Side-chain recognition in a minibinder for a DUF3253 domain

The target is a DUF3253 domain-containing protein from Cytophagales, and the sequence used here may be a single domain of it.

Target sequence: MIFAEDIRRTILKLADECGSDGTFGPPEVARAIDAKNWQQLLEQVNLVAHVLINEGKIIPKKSEKTVHEQFAKAPMGIKKAQ

The starting design is a helical minibinder of 92 residues: SEEELEREVRALERELRAVLAEYPPDDDDLIRELIRVFARAMRIEERMARVRFRDPARRRRLYRKVYRIAQIILAKIREAERERRRREREAQ

A model of the two together, with the target as the first chain:
């Protein structure tokens, strides 16, 4: 029963591993959690990522002006905040 | 405390219902509000891992409620995305 905590931890772990110059996306996060069935997690990963962006913990590769644009665009890149 | 967590879960349920009542599927602010409610659910999940429950069945019951709320939020975001795409196609 995967909800959010494992996803949150995985995003933050990958952000630390990539450093300030690296980026990763929702597929990398999802595959790290479940390599076999990762596609099923993409919506949840995207949602958790948006929460973390709103909290200032991670930064989207491209700055989005609205939440609508964030969900409508191709998978976003994620990078470590400060 | 486990009593405090139960109150927070009930408050989360009420907040989700209020957001869904106030923001129709085509409202540009709906997804933002759903993300805010989801963030609250995430914080409750995190606290459940740290709080010692006297009755494990109570922890499982509360966790299932929070999990259901998260699944409803995901479903409503999917609905809002479909509505947005429909409007864009019709506007072309």
């Amino acid at each position: 029963m995967i909800f959010a905590e494992d996803i949150r931890r995985t995003i933050l772990k990958l952000a630390d591993e990539c450093g300030s110059d690296g980026t990763f996306g929702p597929p990398e996060v999802a595959r790290a959690i479940d390599a076999k069935n990762w596609q099923q997690l993409l919506e949840q990963v995207n949602l958790v990522a948006h929460v973390l962006i709103n909290e200032g913990k991670i930064i989207p590769k491209k700055s989005e002006k609205t939440v609508h644009e964030q969900f409508a665009k191709a998978p976003m890149g994620i990078k470590k905040a400060q | 405390s486990e009593e405090e967590l139960e109150r927070e879960v009930r408050a989360l349920e009420r907040e989700l219902r209020a957001v869904l009542a106030e923001y129709p599927p085509d409202d540009d602010d709906l997804i933002r509000e759903l993300i805010r409610v989801f963030a609250r659910a995430m914080r409750i999940e995190e606290r459940m891992a740290r709080v010692r429950f006297r009755d494990p069945a109570r922890r499982r019951r509360l966790y299932r409620k929070v999990y259901r709320i998260a699944q409803i939020i995901l479903a409503k975001i999917r609905e809002a995305e479909r509505e947005r795409r429909r409007r864009e196609r019709e506007a072309q």

The site on the target includes the N-terminal loop (M1 to F3), the helix that follows (A4, E5, R8), a helical stretch from E43 to N54, and another from V67 to A72. The binder faces it with its second and third helices. All structures and effects described here are predictions from modelling, and none has been checked by experiment.

Each mutant is made from the best design so far, initially the starting design, and compared with it. Substitutions are always in the binder and are carried forward only where stated.

1. A to I at position 70 is predicted to be neutral. The alanine, in the third helix, rests against target F3, whereas the isoleucine only grazes target A4 and Q44. Binder F38 loses its contact with target F3 and gains one with V51. The extra bulk seems to rearrange the packing without improving it.

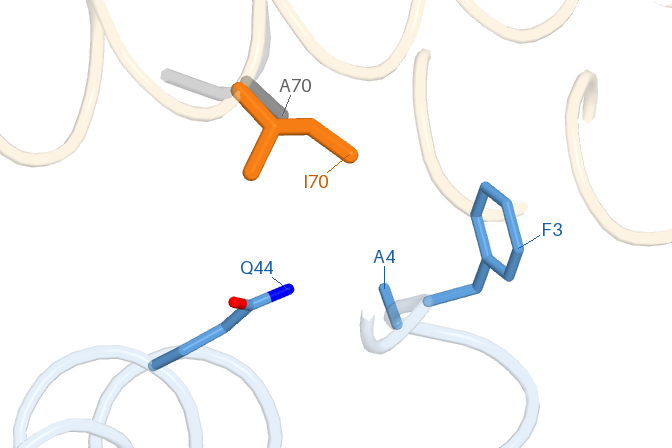
A to I at position 70 beside target F3, A4 and Q44, with the old side chain in gray, the new one in orange and target residues in blue. Here and below, any dashes link polar atoms that lie close in one sampled model; the description keeps to bonds found in a majority of the models.

2. With E to V at position 45, predicted affinity falls sharply. This second-helix glutamate lies against target F3 and E5 and hydrogen bonds to the backbone of A4 and E5, despite the like charge of E5. The mutant cannot be placed reliably on the target. Valine has no side-chain hydrogen-bond acceptor, which suggests that these bonds help fix the binder in position.

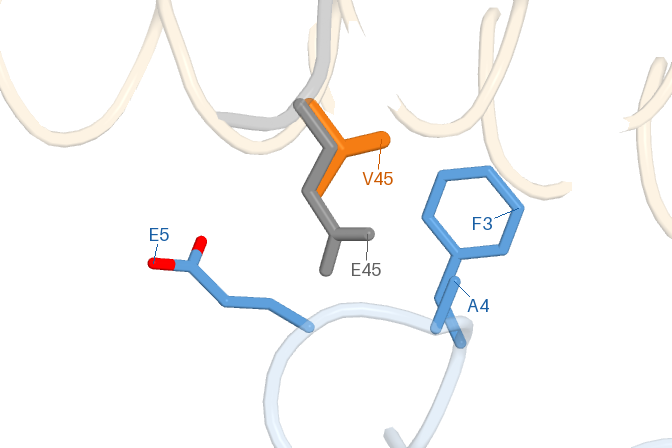
E to V at position 45, laid onto the earlier design's pose, with target F3, A4 and E5.

3. F to L at position 38 is predicted to be severely damaging. From the second helix, the phenylalanine reaches a nonpolar patch formed by target F3, A4, L47 and V48. With leucine, no dependable binding arrangement emerges. Hydrophobicity alone is apparently insufficient, and a short, forked side chain may have the wrong reach or shape.

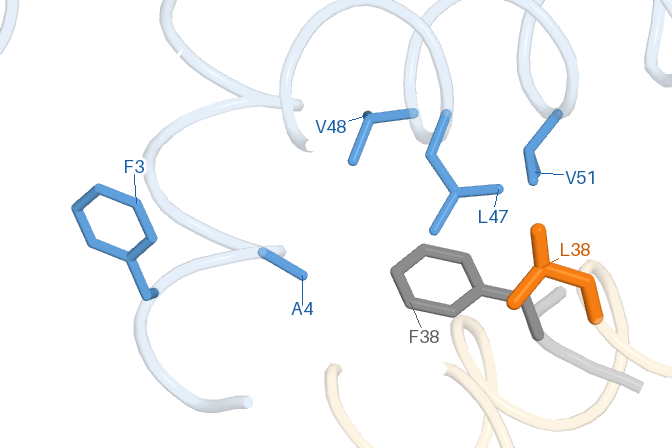
F to L at position 38, with target F3, A4, L47, V48 and V51.

4. Computed binding holds steady after R to I at position 84. The arginine, late in the third helix, both touches and hydrogen bonds to target H68. Isoleucine keeps the contact without the bond, and binder E81 gains a contact with target A72. The hydrogen bond therefore appears dispensable.

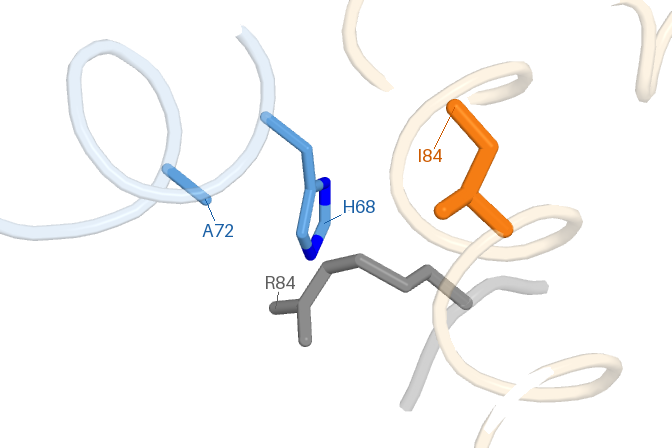
R to I at position 84, with target H68 and A72.

5. The mutant with M to R at position 42 is predicted to bind far more weakly. The methionine, in the second helix, nestles among target A4, R8, V48 and V51. The mutant's placement is uncertain, but arginine would bring a positive charge into largely nonpolar surroundings and close to target R8, a plausible source of the penalty.

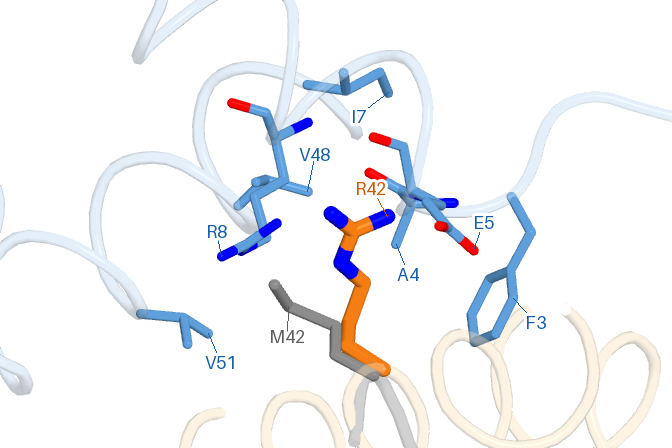
M to R at position 42, laid onto the earlier design's pose, with target residues including A4, R8, V48 and V51.

6. M to F at position 42 is also predicted to be strongly deleterious. The model gives no trustworthy complex to replace the one in which methionine meets target A4, R8, V48 and V51. Phenylalanine is uncharged, so charge cannot be the only constraint here. Its broad, rigid ring probably fits poorly in a space that suits a slender chain.

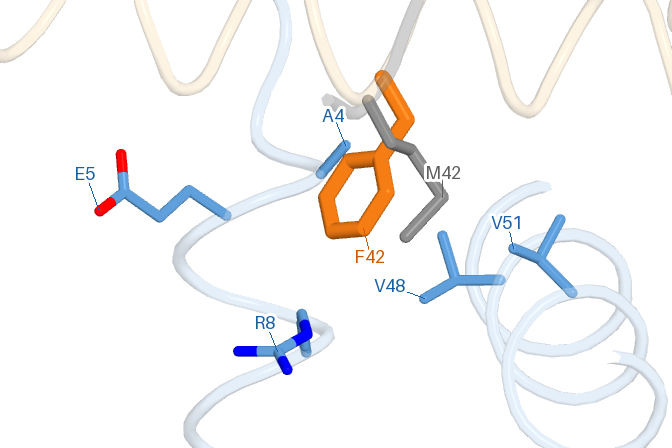
M to F at position 42, with target A4, E5, R8, V48 and V51.

7. Y to I at position 63 is predicted to be tolerated. The third-helix tyrosine leans on target M1, while isoleucine makes no lasting contact with the target. This contact with the very end of the target chain seems to contribute little.

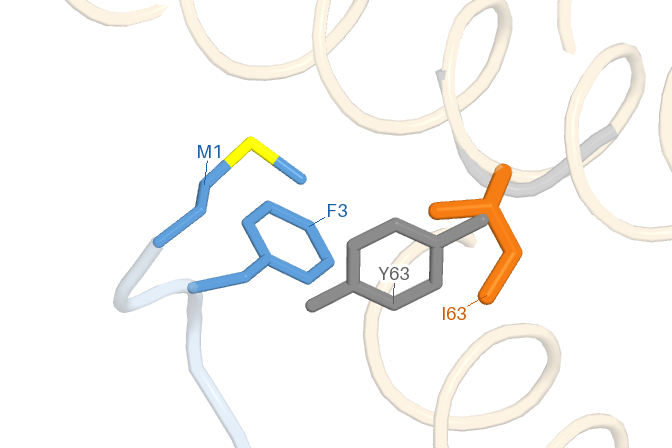
Y to I at position 63, with target M1 and F3.

8. Predicted affinity is essentially unchanged by R to K at position 84. Lysine preserves the positive charge and the contact with target H68, but not the hydrogen bond. Since isoleucine fares about as well, neither the charge nor the bond seems to be required.

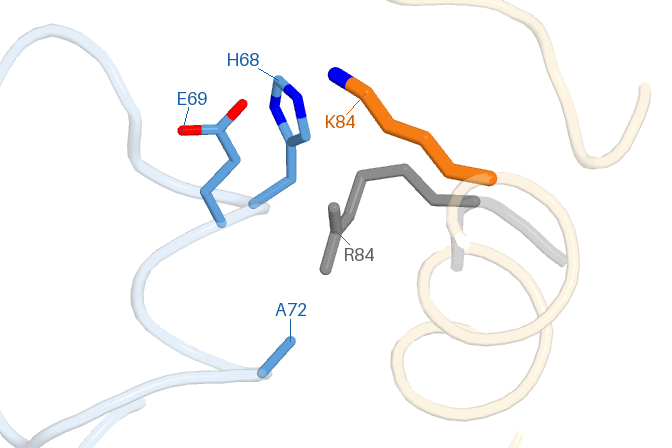
R to K at position 84, with target H68, E69 and A72.

9. R to K at position 32 leaves computed binding about the same. Early in the second helix, the arginine lies against target V67, a contact that the shorter lysine does not maintain. Valine can offer a charged side chain only a little nonpolar surface, so there is probably not much to lose.

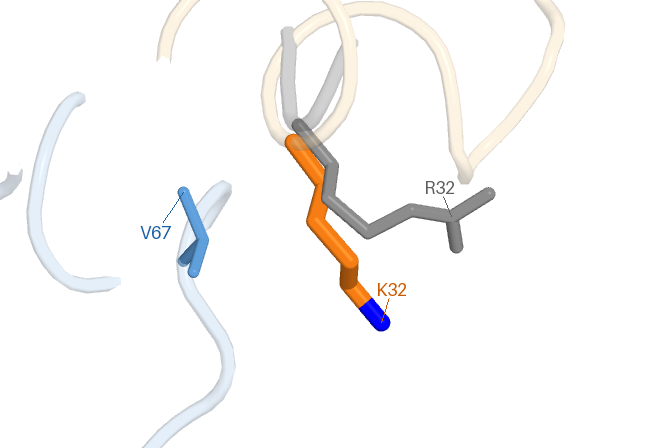
R to K at position 32, with target V67.

10. Computed binding goes down steeply with M to L at position 42. Leucine still meets target A4 but loses R8, V48 and V51, and binder F38 parts from target F3. Though similar to methionine in size and hydrophobicity, leucine is branched and shorter. Together with arginine and phenylalanine, it suggests that this pocket needs a side chain that is at once long, narrow and nonpolar.

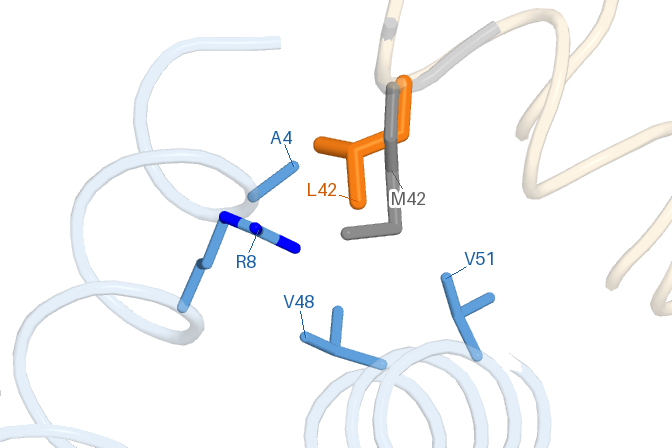
M to L at position 42, with target A4, R8, V48 and V51.

11. The mutant with E to Q at position 45 is predicted to bind more weakly. Glutamine merely brushes target I2, A4 and E5, and the backbone hydrogen bonds disappear. Binder F38, Y67 and A70 all lose target F3, although Y67 picks up I2. Backbone NH groups at the start of a helix are good partners for a carboxylate. That may explain why both glutamine and valine fall short, even though each removes the like charge beside target E5.

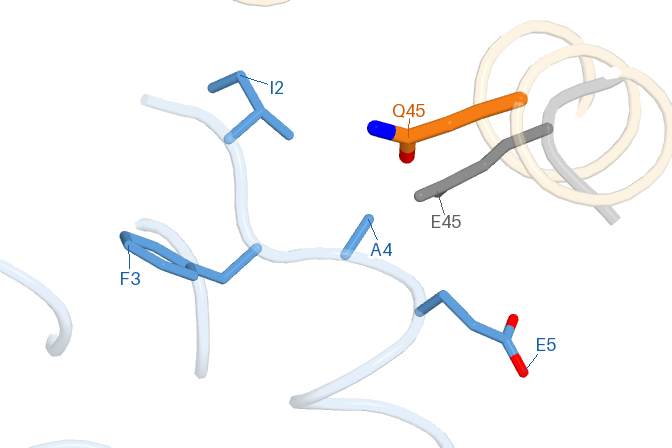
E to Q at position 45, with target I2, F3, A4 and E5.

12. Predicted affinity falls with I to L at position 77. Both isomers reach target L47 and F71 from the third helix, so their own contacts do not explain the result. Elsewhere, binder F38, Y63 and E81 lose target F3, M1 and F71, respectively. Moving the branch point may subtly alter how the helices settle on the target.

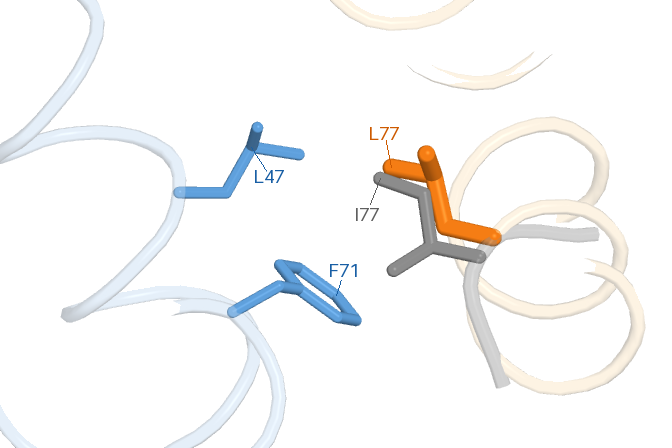
I to L at position 77, with target L47 and F71.

13. R to A at position 43 is predicted to have little effect. Neither side chain at this second-helix position engages the target consistently, which probably explains the tolerance. The hydrogen bond from binder R84 to target H68 also lapses, again with no evident cost.

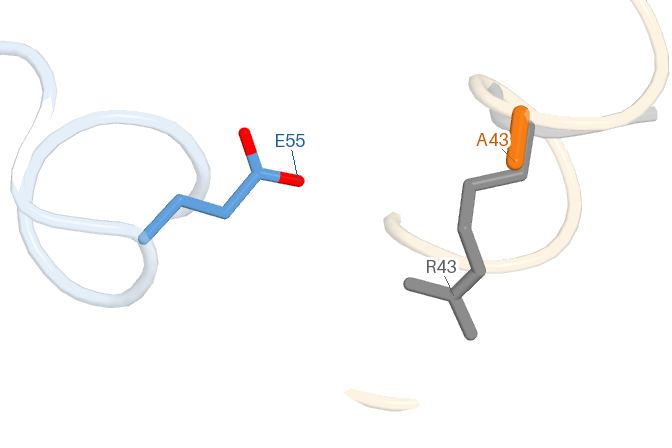
R to A at position 43, with target E55.

14. A to I at position 39 is predicted to be highly damaging. The alanine, in the second helix, sits directly against target V51, and the isoleucine mutant has no well-defined position on the target. The helices probably approach too closely here to admit a bulky, branched side chain.

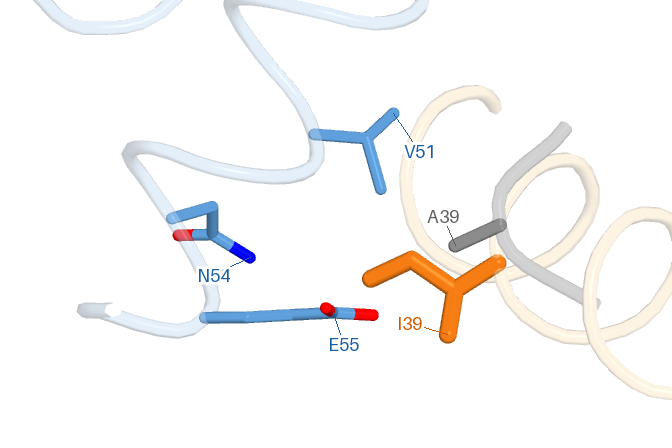
A to I at position 39, with target V51, N54 and E55.

15. With R to Y at position 84, the predicted effect is neutral. Tyrosine stays against target H68 without arginine's hydrogen bond. Aliphatic, basic and aromatic replacements all keep this contact, as might be expected at an exposed edge with room for different shapes.

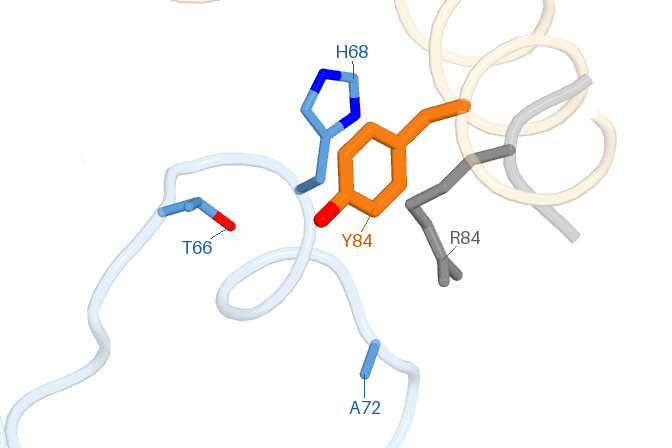
R to Y at position 84, with target T66, H68 and A72.

16. Predicted affinity rises with F to M at position 38, and this mutant becomes the best design so far. Methionine retains target L47, gives up F3, A4 and V48, and reaches V51. Binder I73 takes over from I77 in touching target L47, while binder I31 loses target V67. Fit seems to matter more than the extent of contact: a long, flexible chain may follow the surface of L47 and V51 better than either the rigid ring or the shorter leucine.

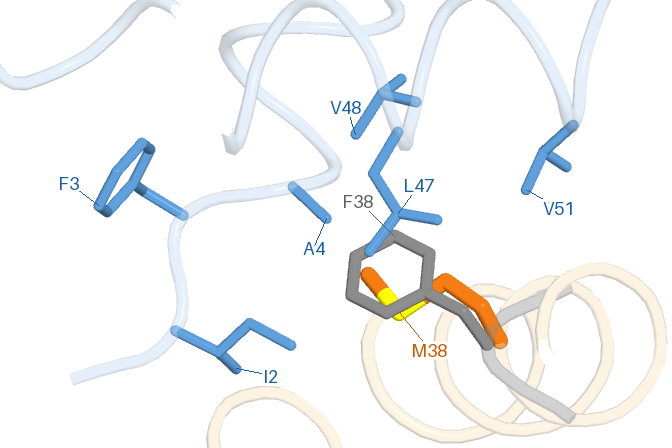
F to M at position 38, with target residues including F3, A4, L47, V48 and V51.

17. L to V at position 74, made in the design carrying M38, is predicted to be advantageous, and this mutant is now the best design so far. The third-helix leucine touches target E43, Q44 and L47, whereas valine keeps only E43 and Q44. No new contact accounts for the gain. A smaller side chain may relieve crowding near target L47, which binder M38 and I73 already cover.

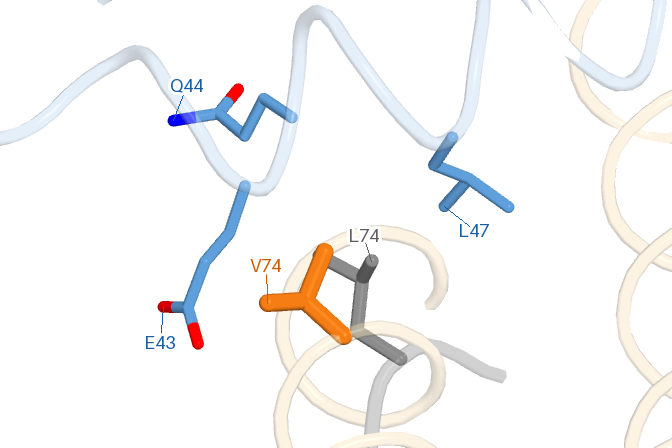
L to V at position 74, with target E43, Q44 and L47.

18. Computed binding shows no clear change after R to I at position 85. Near the end of the third helix, the arginine only skims target A72, and isoleucine forms no persistent contact. Binder R64 gains target M1, while binder R84 loses its hydrogen bond to target H68. Position 85 appears too peripheral for added hydrophobicity to help.

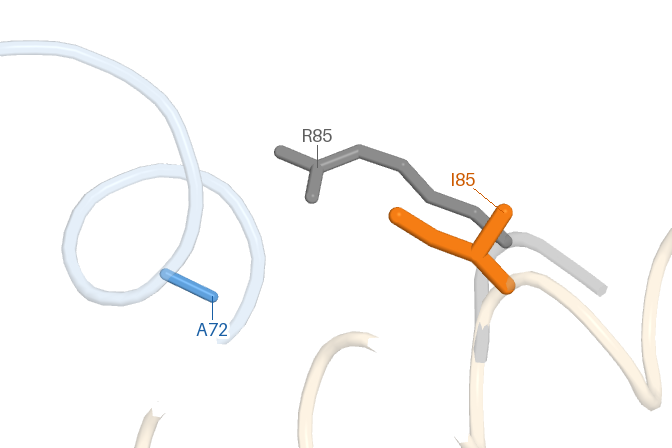
R to I at position 85, with target A72.

19. E to A at position 81 is predicted to be deleterious. The third-helix glutamate lies against target F71, which alanine cannot reach. New contacts from binder V66 and A70 to target F3 do not make up the difference. Although glutamate is charged, its methylene groups can cover part of an aromatic ring, and this may be its role here.

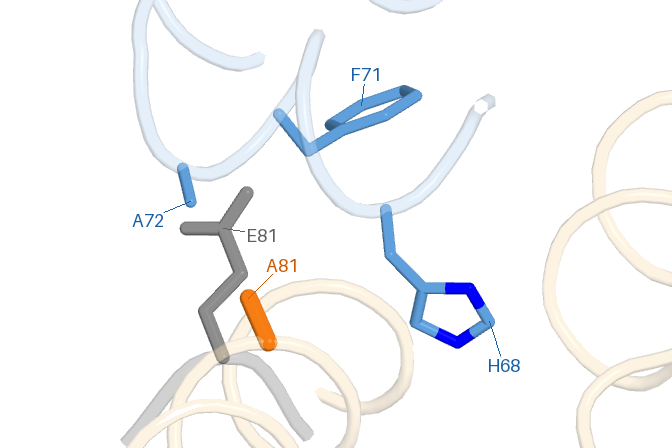
E to A at position 81, with target H68, F71 and A72.

The best design overall carries F to M at position 38 and L to V at position 74. It is predicted to bind much more tightly than the starting design, and its interface is modelled with confidence.

Final sequence: SEEELEREVRALERELRAVLAEYPPDDDDLIRELIRVMARAMRIEERMARVRFRDPARRRRLYRKVYRIAQIIVAKIREAERERRRREREAQ

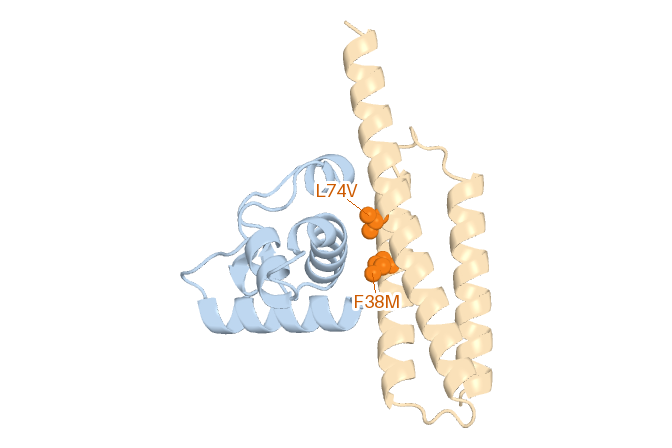
The whole final complex, with the target in pale blue, the binder in pale orange and the side chains that differ from the start as orange spheres.

Against this target, the predictions favor a closely fitted nonpolar core on the binder's second helix. Methionine at 42 fills the space among target A4, R8, V48 and V51, methionine at 38 follows L47 and V51, and a small alanine at 39 leaves room for V51. Beside this core, they favor glutamate at 45, bonded to the backbone of target A4 and E5. On the third helix, the preferred residues are a compact valine at 74, against target E43 and Q44, and isoleucine at 77 and glutamate at 81, both against target F71.

Binder I31, I35, Y67 and I73 add nonpolar contacts, and binder R78 forms a salt bridge with target E43, but these positions were not varied. Positions 32, 43, 63, 70, 84 and 85 tolerate the replacements tried, without predicted gain. The changes to avoid are leucine at 38, 42 or 77, a ring or positive charge at 42, added bulk at 39, loss of the carboxylate at 45, and shortening to alanine at 81.